Designing a nanobody against a bacterial cold-shock domain protein

A threonine offers a partner two things at once, a hydroxyl for hydrogen bonding and a methyl for packing. It is the characteristic residue along the strands of our target, a bacterial protein containing a cold-shock domain (CSD).

Here is the target sequence: MPTGPVAAAPLGACEGTVATFDDPRGLGTVITATGITYPFHCANIADGSRSIEVGAGVRWQVVPGRLGRWEASDIRSSERNPQR

And here is the starting nanobody: AVQLQASGGGFVQPGGSLRLSCAASGFTNSDIIMGWFRQAPGKEREFVSAILARAGITYYADSVKGRFTISRDNSKNTVYLQMNSLRAEDTATYYCAAQDLGSVRNAEDYSYWGQGTQVTVSS

Modelled complex:
Amino acid sequence: MPTGPVAAAPLGACEGTVATFDDPRGLGTVITATGITYPFHCANIADGSRSIEVGAGVRWQVVPGRLGRWEASDIRSSERNPQR
Amino acid sequence: AVQLQASGGGFVQPGGSLRLSCAASGFTNSDIIMGWFRQAPGKEREFVSAILARAGITYYADSVKGRFTISRDNSKNTVYLQMNSLRAEDTATYYCAAQDLGSVRNAEDYSYWGQGTQVTVSS
């Protein structure tokens, strides 16, 4: 029984860590403490910098994305240490 | 073509240790998730551990936390699973796997699978 993003993705805030960021392409992923990844585009980094460090603690909103996937939007740095 | 080669299995007494290796080739991107799963006869495959190759973030099944450590060799595309304090219930075929994007714990999200290596914990 598949339990992918379509069936279970929450609308709302998530916390986690920047897992990847391809600076030239402006594409990355964030990951939760439970190991769920969300892709993002640098335009969705809330401070407008269009850049972010891998390993940074972040919060984001889960929104519908392309190809039926959930994506991270409104990505903001966290004041807390990155979680595992 | 992506290839994963698991090795390091064997026979060990309870309380002993083994170190599994998973050599990966064919990846040109360090933005992958590598994981270990295990399957005992008659049981479903279960998640053991995963590591994000670039970020180094690690995940563990509750049943192995504190006993198993996943790590990556920064000079090679090789992931290790150090298994300490082994118990009879750790007996299984261990598989390494890799994926680009998805849940680290869901086997269905892994696109690449190695052949298994047998771990047997018995007196």
């Amino acid at each position: 029984m598949p339990t992918g993003p379509v069936a279970a993705a929450p609308l709302g805030a998530c916390e986690g860590t920047v897992a990847t960021f391809d600076d030239p392409r402006g594409l990355g992923t964030v990951i939760t403490a439970t190991g769920i990844t969300y892709p993002f585009h640098c335009a969705n980094i809330a401070d407008g910098s269009r850049s972010i460090e891998v390993g940074a603690g972040v919060r984001w909103q889960v929104v519908p994305g392309r190809l039926g996937r959930w994506e991270a939007s409104d990505i903001r740095s966290s004041e807390r240490n990155p979680q595992r | 073509a992506v290839q994963l080669q698991a090795s390091g299995g064997g026979f060990v007494q309870p309380g002993g240790s083994l170190r599994l290796s998973c050599a990966a080739s064919g990846f040109t991107n360090s933005d992958i998730i590598m994981g270990w799963f295990r399957q005992a006869p008659g049981k479903e495959r279960e998640f053991v551990s995963a590591i994000l190759a670039r970020a180094g973030i690690t995940y563990y099944a509750d049943s192995v936390k504190g006993r198993f450590t996943i790590s990556r060799d920064n000079s090679k595309n090789t992931v290790y699973l150090q298994m300490n304090s082994l118990r009879a219930e750790d007996t299984a075929t261990y598989y390494c796997a890799a994926q680009d994007l998805g849940s680290v714990r869901n086997a269905e999200d892994y696109s690449y699978w190695g052949q298994g290596t047998q771990v047997t914990v018995s007196s």

Every structure and every change in binding here came from a computer model rating predicted interfaces, and none was measured. Each trial made substitutions in the best nanobody so far, which we will call the template. Numbering runs sequentially along each chain.

Trial 1 combined A55I in CDR2 with L101I in CDR3, and the predicted effect was positive. The starting nanobody could not be placed reliably on the target, but now its Ile55 rested against the target's Gly55, and its Ile101 grazed the target's Thr29. A glycine leaves room for a partner's side chain, which isoleucine may have filled better than alanine, although the two substitutions were not tested apart. Both entered the template.

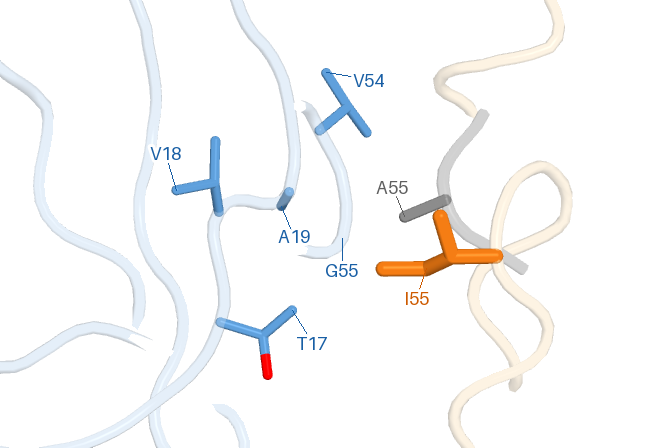
A55I is shown near target Thr17, Val18, Ala19, Val54 and Gly55, with the old side chain gray, the new one orange and the target's residues blue. In every panel, a dashed line is a polar contact in that particular model; the text follows the consensus of the predictions, so the two can differ.

Trial 2 made G102L in CDR3, and the variant was far inferior by the score. The backbone of Gly102 had formed a hydrogen bond to the target's Thr37, and with leucine no credible complex emerged. Perhaps a bulky, purely nonpolar side chain fitted poorly beside this polar contact. Glycine stayed.

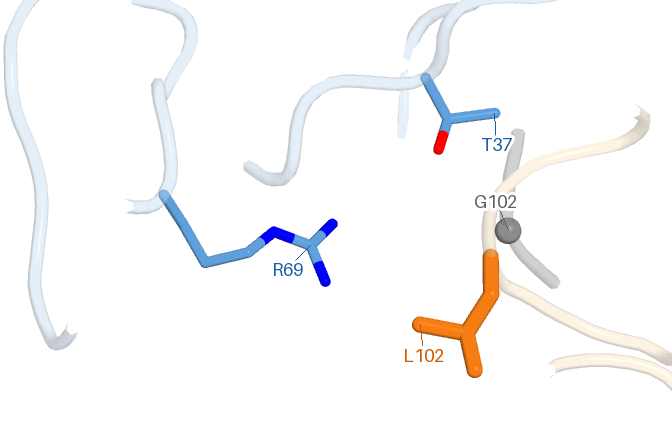
G102L is shown with target Thr37 and Arg69.

Trial 3, S103D, had a positive predicted effect. Serine had reached the target's Thr37 through its own backbone. Aspartate hydrogen-bonded to both the backbone and the side chain of that threonine, and also lay against the target's Ile36. A carboxylate can accept hydrogen bonds from an amide and a hydroxyl at once, which probably suited this strand. As the only change, Asp103 earned the credit, and it was carried forward.

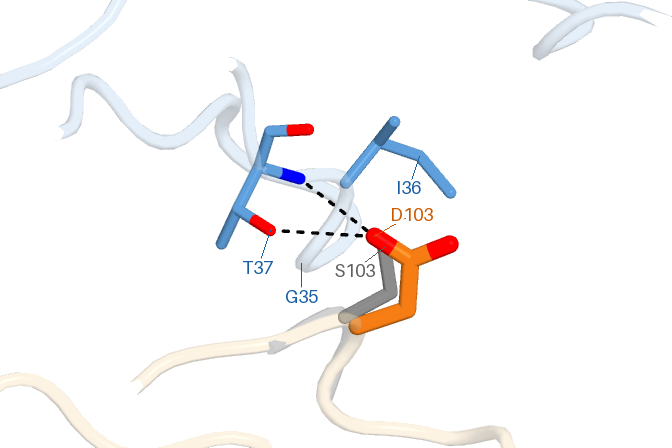
S103D is shown with target Gly35, Ile36 and Thr37.

Trial 4 paired V104L with R105Y and came out far inferior by the score. Val104 had nestled against the target's Gly35, sharing a backbone-to-backbone hydrogen bond with it, while Arg105 had bonded to the backbone of the target's Thr34. The variant had no dependable placement and was dropped. Valine favors an extended backbone, so leucine may have loosened the pairing, but the tyrosine could equally have been responsible.

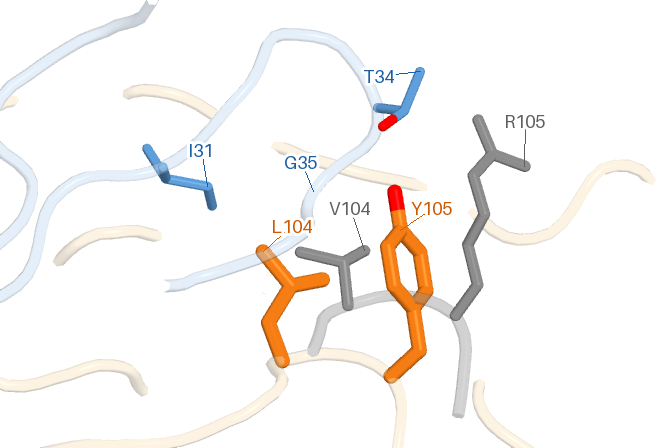
V104L and R105Y are shown with target Ile31, Thr34 and Gly35.

For trial 5, the substitutions were D31K, Y59H, G102Y and R105Y, and the predicted effect was strongly negative. In the template, Asp31 of CDR1 touched the target's Thr20. Tyr59 of CDR2 spread across the target's Ile31, Ala33, Thr34 and Gly35, and hydrogen-bonded to the backbone of its Thr32. With these two and the hydrogen-bonding Gly102 and Arg105 all replaced, the model found no convincing arrangement, and no single cause could be picked out. The template stood.

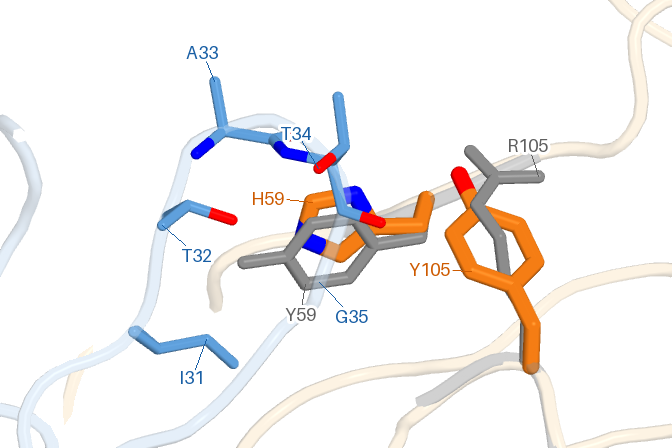
Y59H and R105Y are shown with target Ile31 through Gly35, the variant laid onto the earlier design's pose.

Trial 6 tried Y59L with G102S. This variant was far inferior by the score and was set aside. Its position on the target was uncertain, so there were no new contacts to read. Leucine has neither the broad ring nor the hydroxyl of Tyr59, a plausible loss, though serine may also have disturbed the backbone bond from position 102 to the target's Thr37.

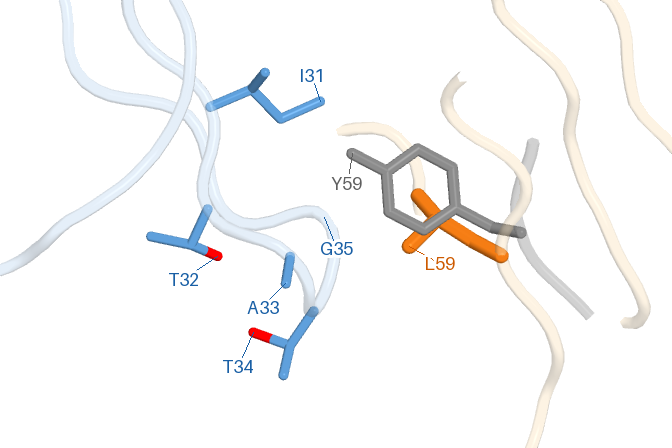
Y59L is shown with target Ile31 through Gly35.

Trial 7 introduced A53W and I57L in CDR2, and the result was superior by the score. Position 53 had no consistent contact with the target as alanine or as tryptophan, and Leu57 leaned on the target's Thr17 just as isoleucine had. The contacts did not explain the gain. Both substitutions joined the template.

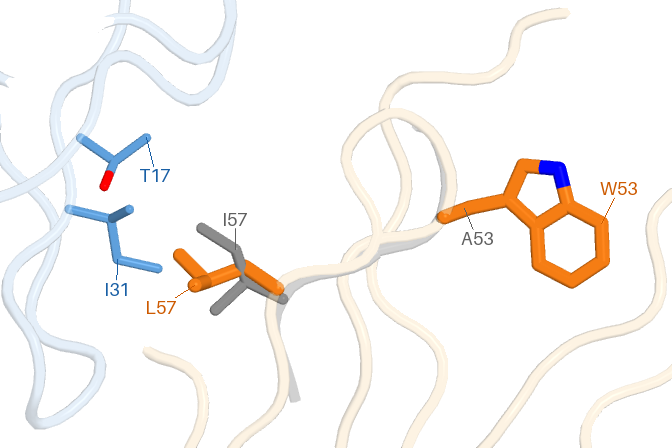
I57L and A53W are shown with target Thr17 and Ile31.

Trial 8 brought together D31Y, L52V, I55H and L57F, with a large negative predicted effect. The nanobody's Asp31, Leu52 and Leu57 had rested on the target's Thr20, Ile31 and Thr17, respectively. Its Ile55 had brushed the target's Thr17 through Ala19, Val54 and Gly55. Three new rings and a shortened side chain may have spoiled that fit, but the variant could not be positioned with confidence. None was kept.

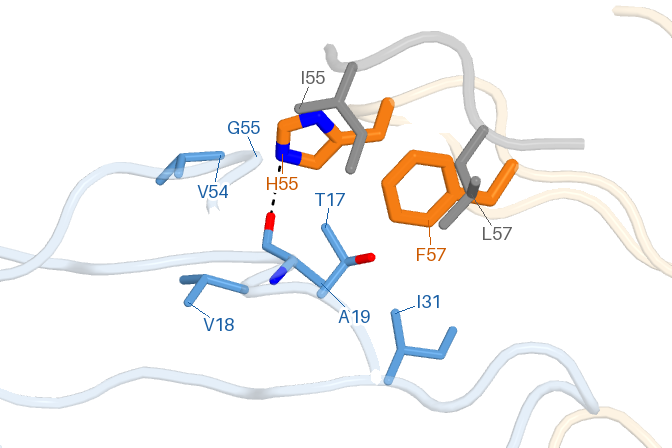
I55H and L57F are shown with target Thr17 through Ala19, Ile31, Val54 and Gly55.

In trial 9, Y59H and R105H gave a design inferior by the score. His59 still touched the target's Thr34 and Gly35, but lost its Ile31 and Ala33 and the hydrogen bond to its Thr32. His105 traded arginine's bond to the target's Thr34 backbone for contact with Ile36 nearby. Histidine is shorter than either residue it replaced and apparently could not reach the same backbone partners. The template was unchanged.

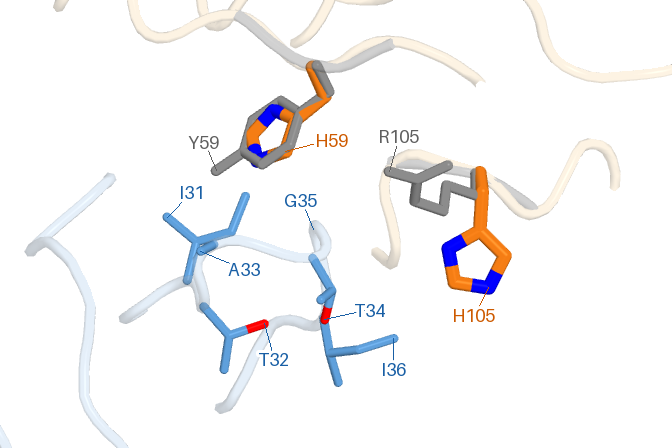
Y59H and R105H are shown with target Ile31 through Ile36.

Trial 10 tested I101G with D103E, and the predicted effect was sharply negative. By then Ile101 sat against the target's Thr20 and Thr29, and Asp103 held its bonds to the target's Thr37. No reliable complex remained, and the pair was discarded. Glycine removed a side chain suited to threonine methyl groups, while glutamate's extra carbon may have pushed the carboxylate out of register. Either could have mattered.

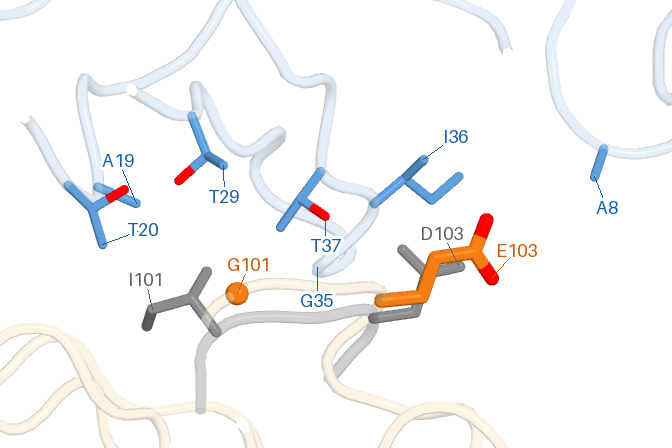
D103E and I101G are shown with target residues including Thr20, Thr29, Ile36 and Thr37.

Trial 11, I101L with G102T, proved inferior by the score. Leu101 met the target's Ala19 in place of its Thr20 and Thr29, while Thr102 only skimmed the target's Gly35 and Thr37, as glycine did in this template. The visible change was at position 101, suggesting that the branch point of the side chain mattered, although the threonine could not be cleared. Neither was adopted.

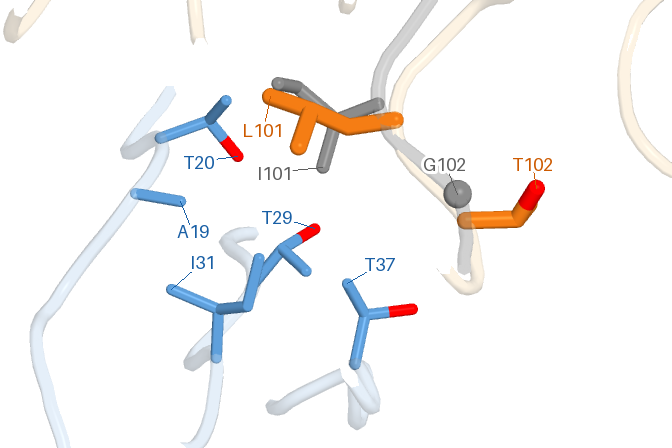
I101L and G102T are shown with target Ala19, Thr20, Thr29, Ile31 and Thr37.

Trial 12 made W53L, D100E, D103G and R105A, and the design was far inferior by the score. Trp53 and Asp100 had no stable target contacts to lose. Asp103 and Arg105, however, had hydrogen-bonded to the target's Thr37 and Thr34, and stripping those side chains was a likely reason that the model could no longer settle on a complex. The template remained.

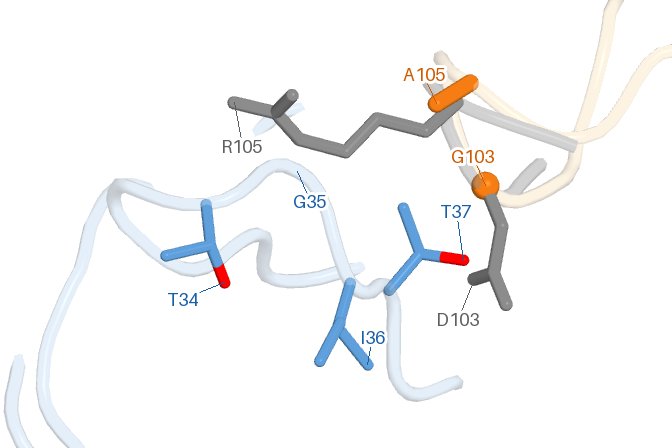
D103G and R105A are shown with target Thr34 through Thr37.

With D103S and R105Q in trial 13, the predicted effect was negative. Ser103 made only glancing contact with the target's Gly35 and Thr37, and Gln105 with its Thr34. The hydrogen bonds from both positions were gone, as was the packing on the target's Ile36. That agreed with the earlier preference for aspartate over serine, and the variant was left behind.

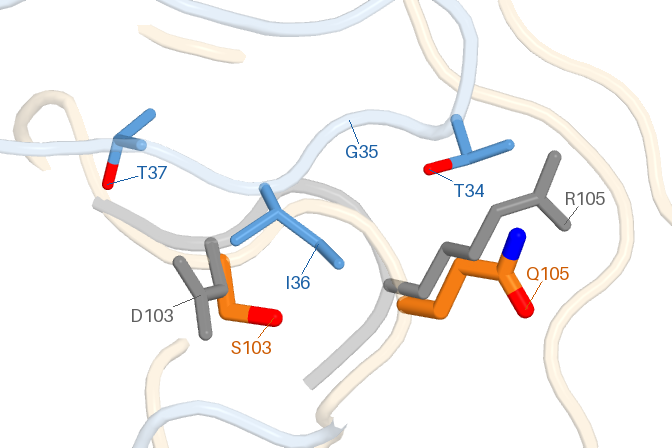
D103S and R105Q are shown with target Thr34 through Thr37.

Trial 14 was N106E, and its predicted effect was about neutral. Neither asparagine nor glutamate at this CDR3 position engaged the target consistently, so the added charge presumably had little to act on. The template kept Asn106.

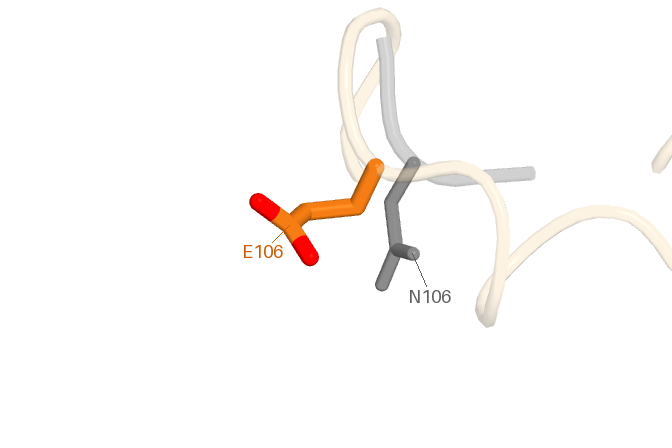
N106E is shown with no target residue close enough to be drawn.

Trial 15 combined G102N, R105M, D109L and S111D, all in CDR3, and was superior by the score. Asn102 formed a hydrogen bond to the target's Thr37, where glycine had been making only faint contact, and the nanobody's Asp103 gained a bond from its own backbone to the same threonine. Met105 gave up arginine's bond and merely brushed the target's Thr34. Positions 109 and 111 had no lasting target contact before or after. The richer bonding around Thr37 may have outweighed the loss, though no substitution was isolated. All four were carried forward.

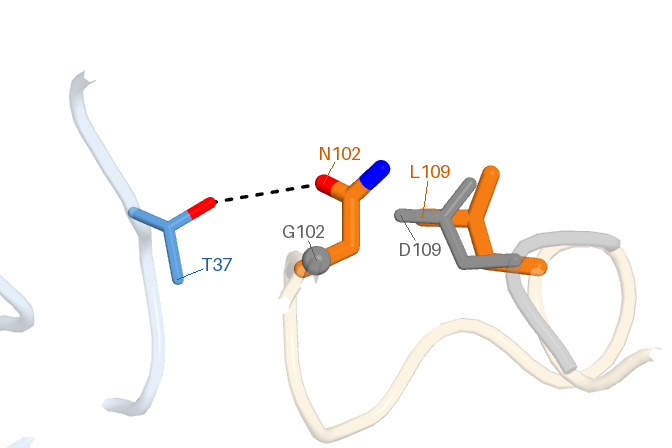
G102N and D109L are shown with target Thr37.

Trial 16 applied D31R, R54S, Y59H and D103K, and the predicted effect was strongly negative. Asp31 and Arg54 had touched the target's Thr20 and Val54, Tyr59 had covered the target's turn around Ala33, and Asp103 had held its Thr37. The variant lacked any trustworthy placement and was rejected. Lysine's side chain cannot accept hydrogen bonds as aspartate's does, which offered one explanation among several.

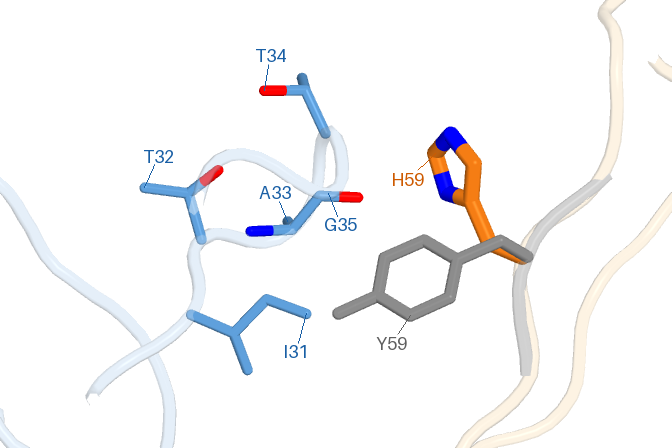
Y59H is shown with target Ile31 through Gly35.

The best design overall was the template from trial 15, carrying A53W, A55I, I57L, L101I, G102N, S103D, R105M, D109L and S111D. It was far superior to the start by the score, and its interface was predicted with moderate confidence.

Here is its sequence: AVQLQASGGGFVQPGGSLRLSCAASGFTNSDIIMGWFRQAPGKEREFVSAILWRIGLTYYADSVKGRFTISRDNSKNTVYLQMNSLRAEDTATYYCAAQDINDVMNAELYDYWGQGTQVTVSS

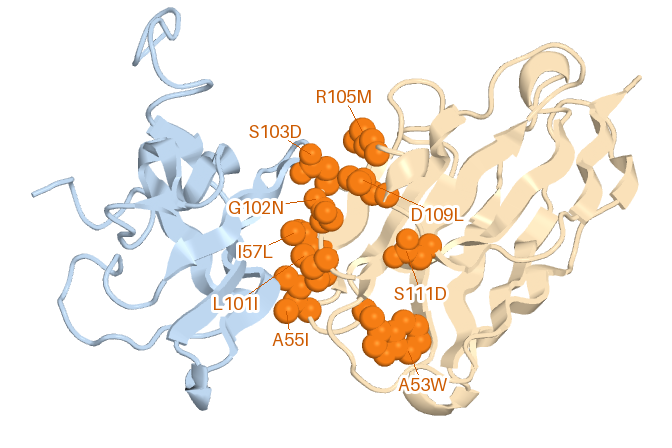
The whole final complex is shown with the target pale blue, the nanobody pale orange and the side chains that differ from the start as orange spheres.

So what did this target want from a binder? The predictions favored a CDR3 that hydrogen-bonded along the target's strand from Gly35 to Thr37. The clearest preference was for a short carboxylate, Asp103, flanked in the best design by the amide of Asn102 and by Val104, which paired backbone to backbone with the strand. They also favored branched, nonpolar Ile101 against the target's Thr20 and Thr29, and the ring and hydroxyl of Tyr59 across its Ile31 to Gly35. The nanobody's Asp31, Leu52 and Arg54 completed the packing, though none was tested alone.

The predictions disfavored leucine at position 102 and, always within combined substitutions, a smaller residue at 59, glycine or leucine at 101, and any departure from aspartate at 103. Arginine at 105 could be given up in at least one setting, and position 106 accepted glutamate. Overall, the model preferred polar groups of the proper reach for the target's backbone and Thr37, with closely fitted packing around them.